Target, an anti-sigma factor antagonist from Amycolatopsis acidicola: MSEFDEVRSLPVRATDLLRVRREDSASVVVLHFTGDIDLSTAGFLAEQLRLAEESAAPPASLVADLEGVGFLGSAGLMVLARQQEQCERRGIPFLIVGSSRAVVRSIEMAGLETVLRVVPTIQEALAV

Starting antibody Fv: VH: QVQLQQSGPDVVRPGVSVKISCKGSGYTFDDFYVHWVKQSHAKSLEWIGVIFPFTDKIKYNQKFKGKAAITVDKSSSTAYLELARLTSEDSAIYYCASSDDYGLLEYWGQGTSVTVSS VL: DIVLTQSPATLSVTPGDSVSLSCRASQTVEDYLHWYQQKSHESPRLLIKYTSTLLSGIPSRFSGSGSGTDFTLSINSVETEDFGMYFCQQSNSPPLTFGAGTKLELK

Here is the predicted structure of the unmutated complex.
Amino acid sequence: MSEFDEVRSLPVRATDLLRVRREDSASVVVLHFTGDIDLSTAGFLAEQLRLAEESAAPPASLVADLEGVGFLGSAGLMVLARQQEQCERRGIPFLIVGSSRAVVRSIEMAGLETVLRVVPTIQEALAV
Amino acid sequence: QVQLQQSGPDVVRPGVSVKISCKGSGYTFDDFYVHWVKQSHAKSLEWIGVIFPFTDKIKYNQKFKGKAAITVDKSSSTAYLELARLTSEDSAIYYCASSDDYGLLEYWGQGTSVTVSS
Amino acid sequence: DIVLTQSPATLSVTPGDSVSLSCRASQTVEDYLHWYQQKSHESPRLLIKYTSTLLSGIPSRFSGSGSGTDFTLSINSVETEDFGMYFCQQSNSPPLTFGAGTKLELK
């Protein structure tokens, strides 16, 4: 009988520091991220965005909802910038939902506010 | 192993300029914020400014505008701090520091002593 | 500019003592308050980020608490390697600012 010790269950593993919930519709794929986007989780962010882009058929759009993100570091900013460029080449609209200070100020401090399409609400992202 | 290696100490006359270098290794240089900090003889720390090398976006502490100029050479993974028209009040240890978080100074250079001597 | 006031300026202790270092901000910095250690002739070292998050490799005898304007760095059972300067720093609003520091020294 395989016995895992639930008492030692850590609330978060490295892969659990950033979680995603995906919603698909006929015209959009939305990824809802919760947690922190840092050096340890930027790879997970990149992989989820890549998978969502692969399943999006033009003219569908891709939305990264960062309302549940408490920290957005430069590694994550670079992932988002690369995803914007990739989506642009394929004619797929890519939008970021974020109104928190952690997300908005991070983008501003990196000088990416003119590169990334950021809207404050999911409703606005879906209206594009 | 993020490492920041700064240029050696300078002793200079008042009125000249000095340029301090900070070479990063062990990471992708363009992906990390680089900060500059002044530490005077009273041990006080003053933030000079930050640059994000990928975009060249700079934010200065207003106190140091006109005194300090921050630049990067991405091809050599090196950040620079130039201090203009030095006075004795500019005598200090100058640090570069780096992080993936614009508000943190996680990895520090060893410091560069600048002495303005008349 | 946000002013950070650290107290006491100097704290003299014997190894094994538990201590608390205070940092008070002139206006709220939310949880954007960080702590650094600087030993003699060394660069500063980040210990705690965002009030209470311990950096990897920092001993668990260090902890941080507080919010808004009042923050505390605690050292449980001081060791001889802990002597030096401790600075708080805020990143709530540019310019980034530091406290004047607390010197932790052997009694």
């Amino acid at each position: 009988m395989s016995e895992f010790d639930e008492v030692r269950s850590l609330p978060v593993r490295a892969t659990d520091l950033l979680r995603v919930r995906r919603e698909d519709s006929a015209s959009v794929v939305v990824l809802h991220f919760t947690g922190d986007i840092d050096l340890s989780t930027a790879g997970f962010l990149a992989e989820q965005l890549r998978l969502a882009e692969e399943s999006a058929a033009p003219p569908a759009s891709l939305v990264a909802d960062l309302e549940g993100v408490g920290f957005l570091g430069s590694a994550g900013l670079m992932v988002l910038a690369r995803q914007q460029e990739q989506c642009e080449r394929r004619g797929i609209p890519f939008l970021i939902v974020g109104s928190s200070r952690a997300v908005v100020r991070s983008i501003e401090m990196a000088g990416l506010e003119t590169v990334l399409r950021v809207v404050p609400t999911i409703q606005e992202a879906l209206a594009v | 192993q993020v490492q920041l290696q700064q240029s050696g100490p300078d002793v200079v006359r008042p009125g000249v300029s000095v340029k301090i270098s900070c070479k990063g290794s062990g990471y992708t240089f363009d992906d990390f914020y680089v900060h500059w900090v002044k530490q005077s003889h009273a041990k006080s720390l003053e933030w000079i400014g930050v640059i994000f090398p990928f975009t060249d976006k700079i934010k200065y502490n207003q106190k140091f505008k006109g005194k300090a100029a921050i630049t990067v050479d991405k091809s050599s993974s090196t950040a620079y701090l130039e201090l203009a028209r030095l006075t004795s009040e500019d005598s200090a240890i100058y640090y570069c520091a780096s992080s993936d978080d614009y508000g943190l100074l996680e990895y520090w250079g060893q410091g560069t002593s600048v002495t303005v001597s008349s | 500019d946000i002013v950070l006031t650290q107290s006491p300026a100097t704290l003299s202790v014997t190894p094994g003592d538990s201590v608390s270092l205070s940092c008070r901000a002139s206006q709220t910095v939310e949880d954007y308050l960080h702590w650094y250690q600087q030993k003699s002739h060394e660069s500063p070292r980040l210990l705690i980020k965002y009030t209470s998050t311990l950096l990897s490799g920092i001993p668990s005898r260090f902890s941080g608490s507080g919010s808004g304007t009042d923050f505390t760095l605690s050292i449980n059972s001081v060791e001889t390697e802990d002597f030096g300067m401790y600075f708080c720093q805020q990143s709530n609003s540019p310019p980034l600012t530091f406290g004047a520091g607390t010197k932790l020294e052997l009694k």

The site centred on a helical, largely nonpolar patch formed by target S74, M78, M109 and A110, bordered by loop residues L39, F71 and L112 and by the basic R101 and R105. Antibody residues are marked HC (heavy chain) or LC (light chain) and numbered sequentially along each chain; unmarked residues are the target's. Every binding outcome was computed from predicted structures, and nothing was measured.

## Step 1: HC F54->E/T55->G

HC F54 lay against M78, while HC T55 touched L112 and hydrogen-bonded to the A110 backbone. The variant ranked far below the starting design. Glutamate still reached M78, but glycine made no stable contact. The lost hydrogen bond and a charge beside methionine were both plausible costs.

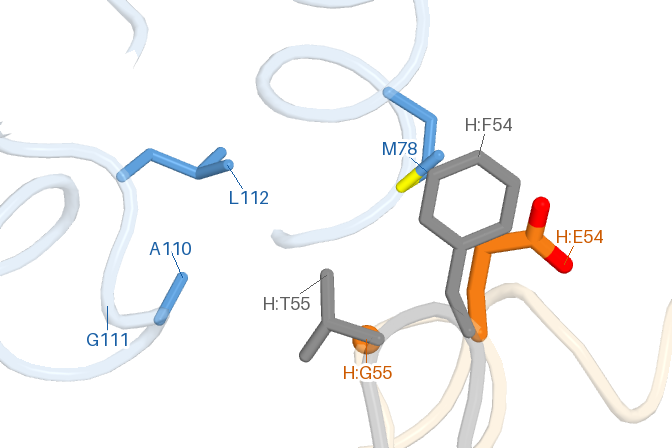
HC F54->E/T55->G near target M78, A110 and L112, with old side chains gray, new ones orange and target residues blue. The close-ups each come from a single predicted structure, whose polar contacts are dashed; the discussion ignores those that don't recur across predictions.

## Step 2: HC F54->Y/D101->P

The original residues touched M78 and F71, respectively. This pair underperformed the starting design in silico by a wide margin. The complex could not be modelled reliably, leaving no contacts to explain why.

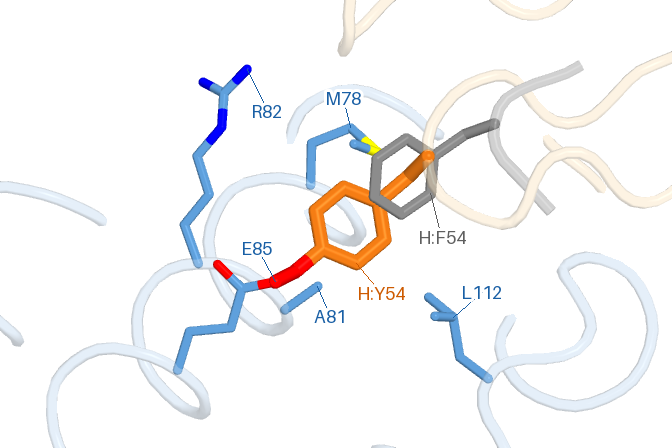
HC F54->Y near target M78, R82 and L112.

## Step 3: HC Y33->H/F54->L

HC Y33 rested on S74 and A110, and HC F54 on M78. The result ranked far lower than the start. Histidine met M109 and A110, while leucine stayed on M78. Either smaller side chain may have covered the patch less well.

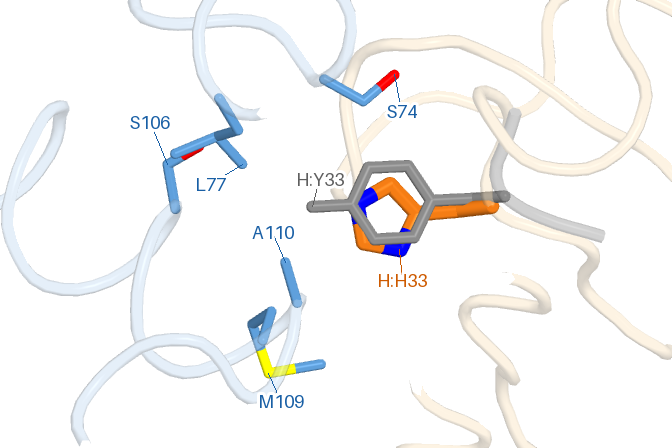
HC Y33->H near target S74, M109 and A110.

## Step 4: HC Y102->H

This CDR-H3 tyrosine lay along R105, S106 and M109. Histidine outperformed it in silico and was carried forward. The same neighbours remained, and the LC S91 backbone gained a hydrogen bond to R105. The smaller ring perhaps let that arginine settle against the light chain.

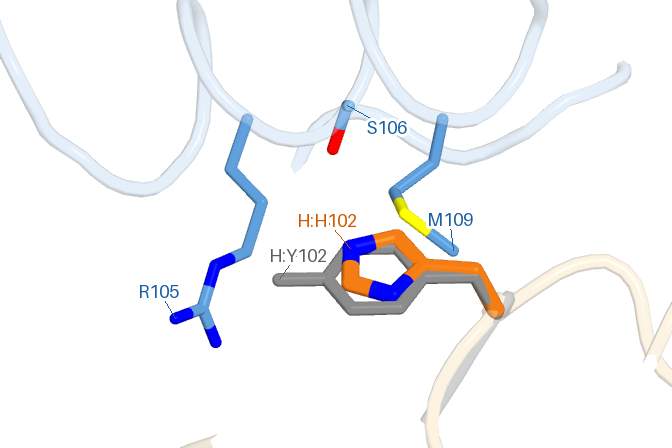
HC Y102->H beside target R105, S106 and M109.

## Step 5: HC F52->L

The CDR-H2 phenylalanine spanned S74, M78 and A110. With leucine, the variant ranked lower than the best design so far. The position lost M78, and HC K57 lost its polar links to E108 and E113. Leucine apparently lacked the ring's reach.

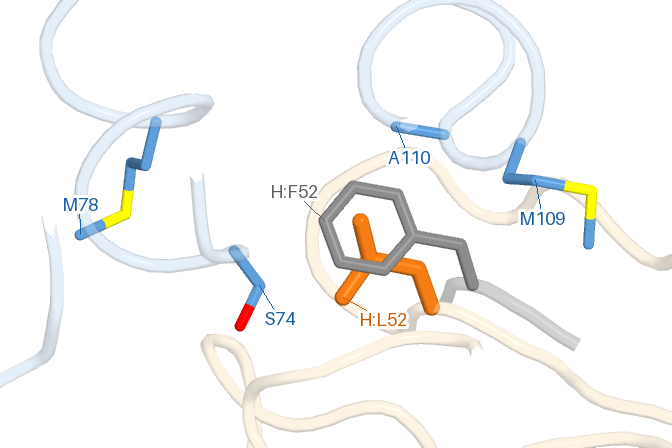
HC F52->L among target S74, M78 and A110.

## Step 6: HC K57->H

The lysine touched A110 and G111, hydrogen-bonded to the E108 backbone and formed a salt bridge with E113. Histidine ranked about level and was not kept. It preserved that packing without either polar link, suggesting that those links contributed little.

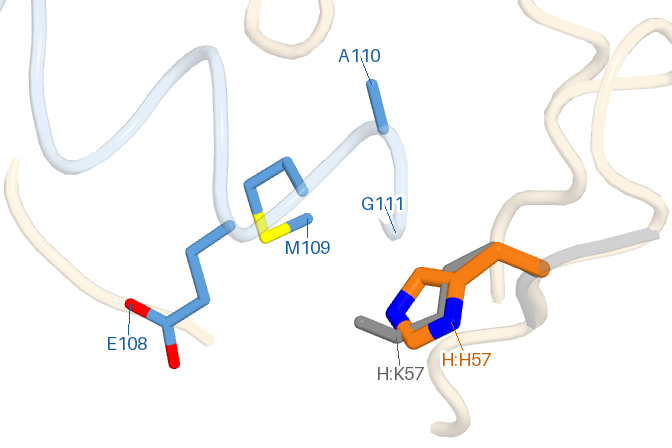
HC K57->H near target E108, A110 and G111, with the old binder overlaid on the new pose.

## Step 7: HC F54->Y/D101->Y

HC F54 contacted M78, and HC D101 contacted F71. The two tyrosines underperformed the best design so far in silico. Both contacts survived, HC Y54 added L112, and LC Y50 reached F71, so the contacts did not explain the decline.

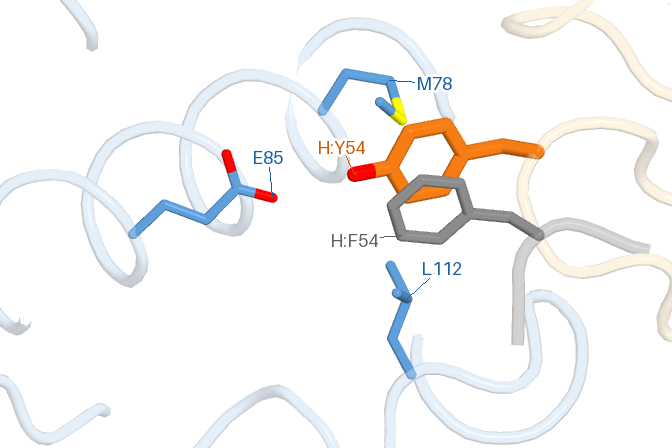
HC F54->Y beside target M78, E85 and L112.

## Step 8: HC S99->R/LC S91->E

HC S99 had no lasting target contact, whereas LC S91 bonded to R105 through its backbone. The variant ranked much lower. Neither new side chain found a target partner, although the backbone bond persisted, and HC Y33 and HC K57 lost A110. Bulky charged residues may have disturbed the antibody's loops.

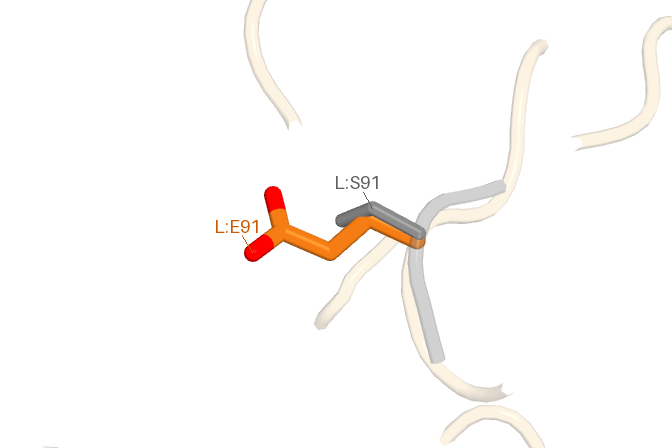
LC S91->E, with no target residue near enough to be drawn.

## Step 9: HC D31->E/D100->E

Both aspartates hydrogen-bonded to S74 through their backbones; HC D31 also touched M78, and HC D100 touched L39. The pair ranked higher and became the best design so far. Those contacts held, while HC E100 added packing against D38 and F71 and hydrogen bonding to the L39 backbone and S74. Extra reach at unchanged charge probably helped, though neither substitution was tested alone.

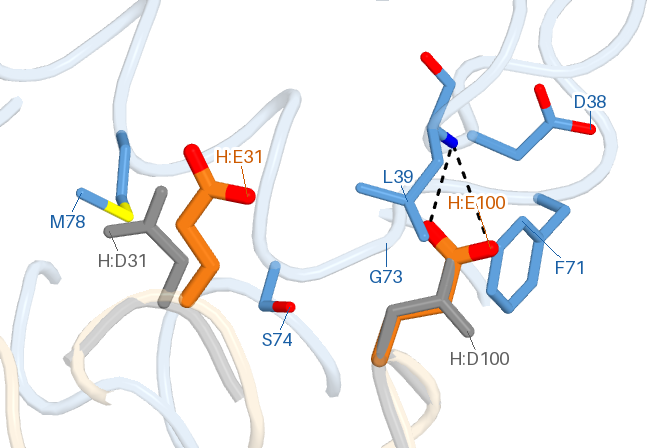
HC D31->E/D100->E near target D38, L39, F71, S74 and M78, with the old binder overlaid on the new pose.

## Step 10: HC F32->Y/H102->K

HC F32 sat against L39, and HC H102 against R105 and M109. In silico, the variant greatly underperformed the best design so far. Both positions kept these partners and lysine added S106, but HC E100 lost F71. Repulsion between lysine and R105, or a hydroxyl beside nonpolar L39, could have been responsible.

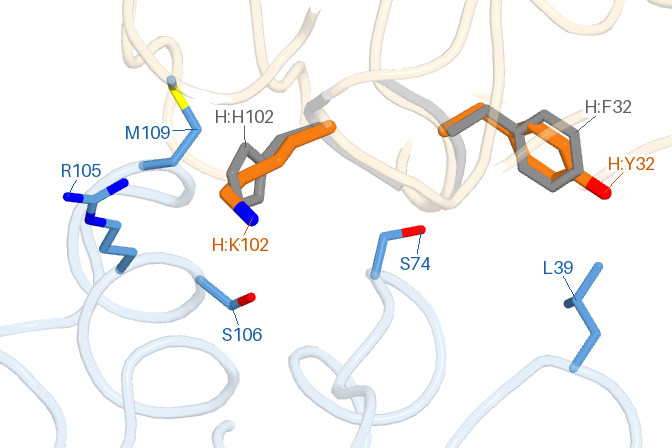
HC F32->Y/H102->K near target L39, R105 and M109.

## Step 11: HC T55->F

The threonine touched A110 and L112 and hydrogen-bonded to the A110 backbone. Phenylalanine ranked far lower. It contacted A81 and L112 but gave up the hydrogen bond, as glycine had in step 1. Nonpolar bulk seemed a poor replacement for a small, well-placed hydroxyl.

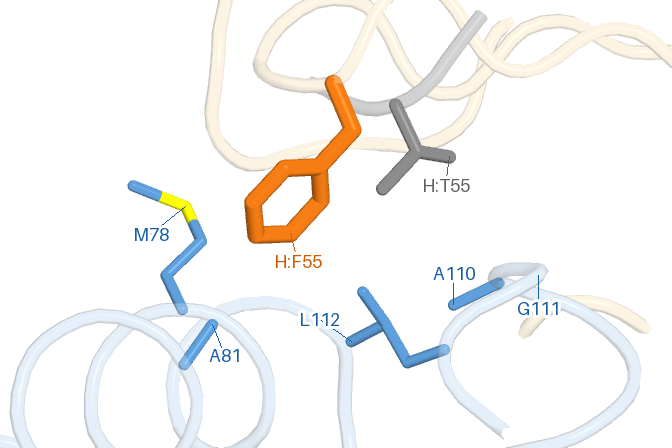
HC T55->F near target A81, A110 and L112.

## Step 12: HC Y33->F/LC L96->Y

HC Y33 now touched only S74, and LC L96 had no consistent target contact. This combination outperformed the best design so far in silico, and both substitutions were kept. HC F33 covered S74, M109 and A110, LC Y96 grazed R105 and M109, and HC E31 gained a salt bridge with R82. Shedding the hydroxyl may have suited the nonpolar patch, but the two effects could not be separated.

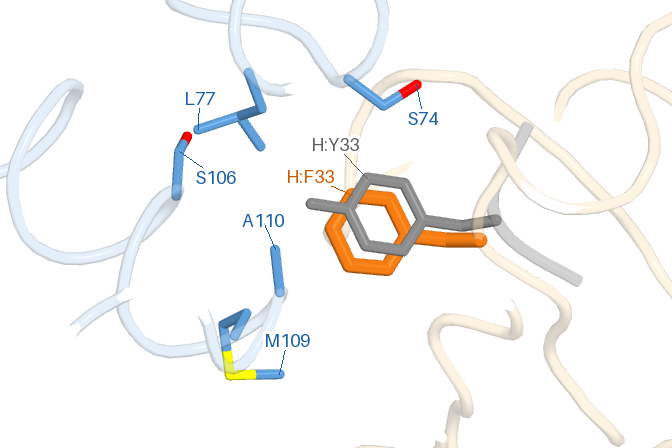
HC Y33->F beside target S74, M109 and A110.

## Step 13: HC F33->Q/LC N92->K

HC F33 covered S74, M109 and A110, while LC N92 hydrogen-bonded to R101 and R105. Replacing both gave a much lower ranking. Glutamine only brushed S74, and lysine retained just the backbone bond to R105. Lost aromatic packing and a positive charge near the arginines were both likely penalties.

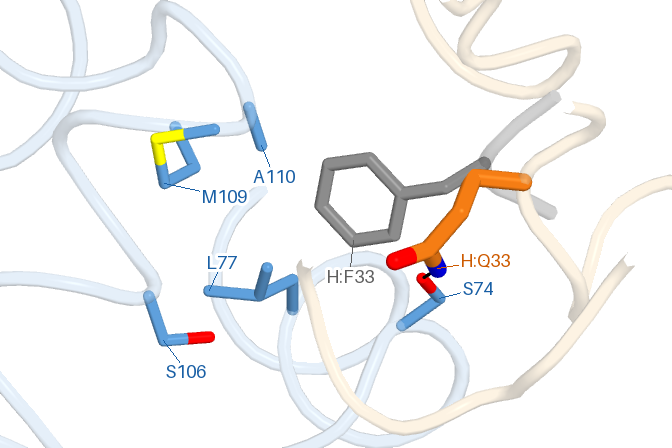
HC F33->Q near target S74, M109 and A110.

## Step 14: HC K57->F

The lysine still lay over A110 and G111, with polar links to E108 and E113. The ranking was essentially unchanged, and lysine stayed. Phenylalanine contacted M109, A110 and G111 without those links. As in step 6, packing seemed sufficient here.

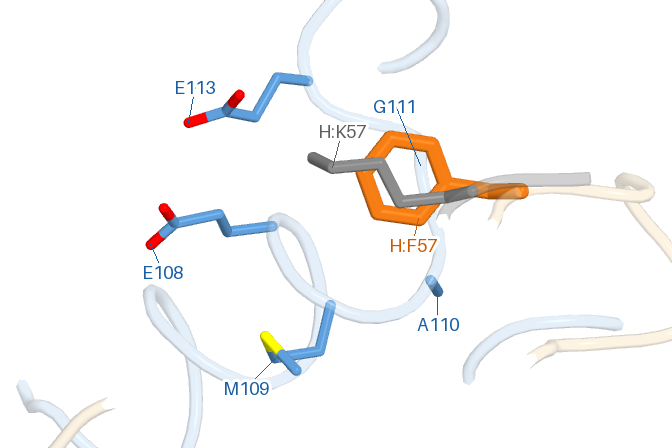
HC K57->F near target E108, A110, G111 and E113.

## Step 15: HC F52->N

The ring bridged S74, M78 and A110. Asparagine underperformed it in silico. The amide hydrogen-bonded to S74 and kept A110 but, like leucine, missed M78; HC E31 also lost its bonds to S74 and R82. A new polar contact apparently could not repay the lost aromatic surface.

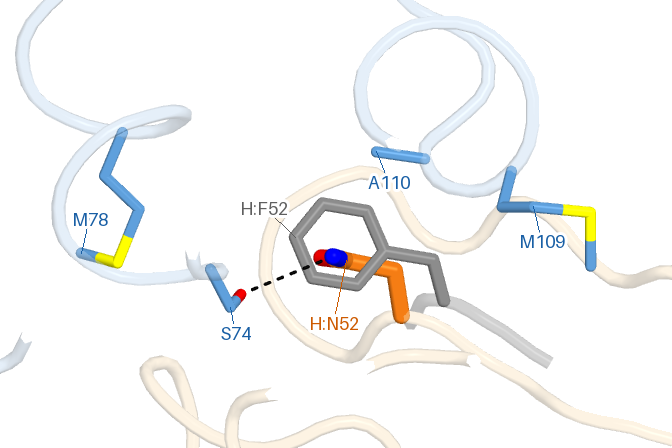
HC F52->N among target S74, M78 and A110.

## What the predictions favored

The best design overall came from step 12: VH: QVQLQQSGPDVVRPGVSVKISCKGSGYTFDEFFVHWVKQSHAKSLEWIGVIFPFTDKIKYNQKFKGKAAITVDKSSSTAYLELARLTSEDSAIYYCASSEDHGLLEYWGQGTSVTVSS VL: DIVLTQSPATLSVTPGDSVSLSCRASQTVEDYLHWYQQKSHESPRLLIKYTSTLLSGIPSRFSGSGSGTDFTLSINSVETEDFGMYFCQQSNSPPYTFGAGTKLELK

It carried HC D31->E/Y33->F/D100->E/Y102->H and LC L96->Y, and ranked far higher than the start, with a confidently predicted interface.

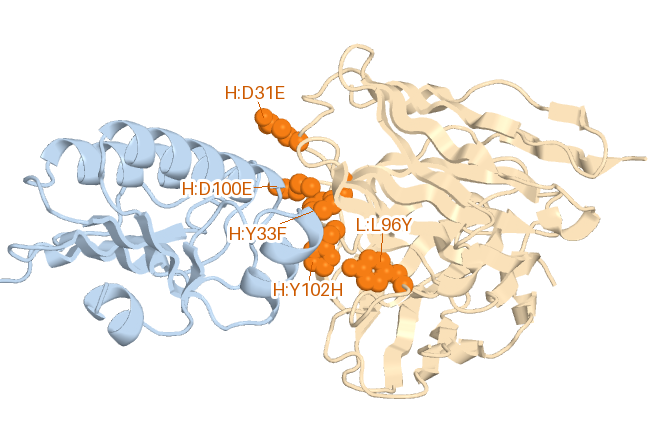
The final complex, with the target pale blue, the binder pale orange and side chains changed from the start as orange spheres.

The predictions favored phenylalanines at HC 33, 52 and 54 over the patch around M78, M109 and A110. The evidence was cleanest at HC 52, since the other two changed only in paired substitutions. HC 55 did best as a small hydrogen-bond donor to the A110 backbone, whereas HC 57 accepted lysine, histidine or phenylalanine.

Around that core, the preferred design had glutamates at HC 31 and 100, reaching R82 and the L39 loop, and histidine at HC 102 beside M109. LC E30, LC S91 and LC N92 met R101 and R105 with negative charge or hydrogen bonds. The rankings argued against shrinking the core rings or replacing HC T55 with a bulky residue. Less certainly, because the substitutions came in pairs, they also disfavored polar groups at HC 54, large charged residues at HC 99 and LC 91, and lysines facing the target's arginines.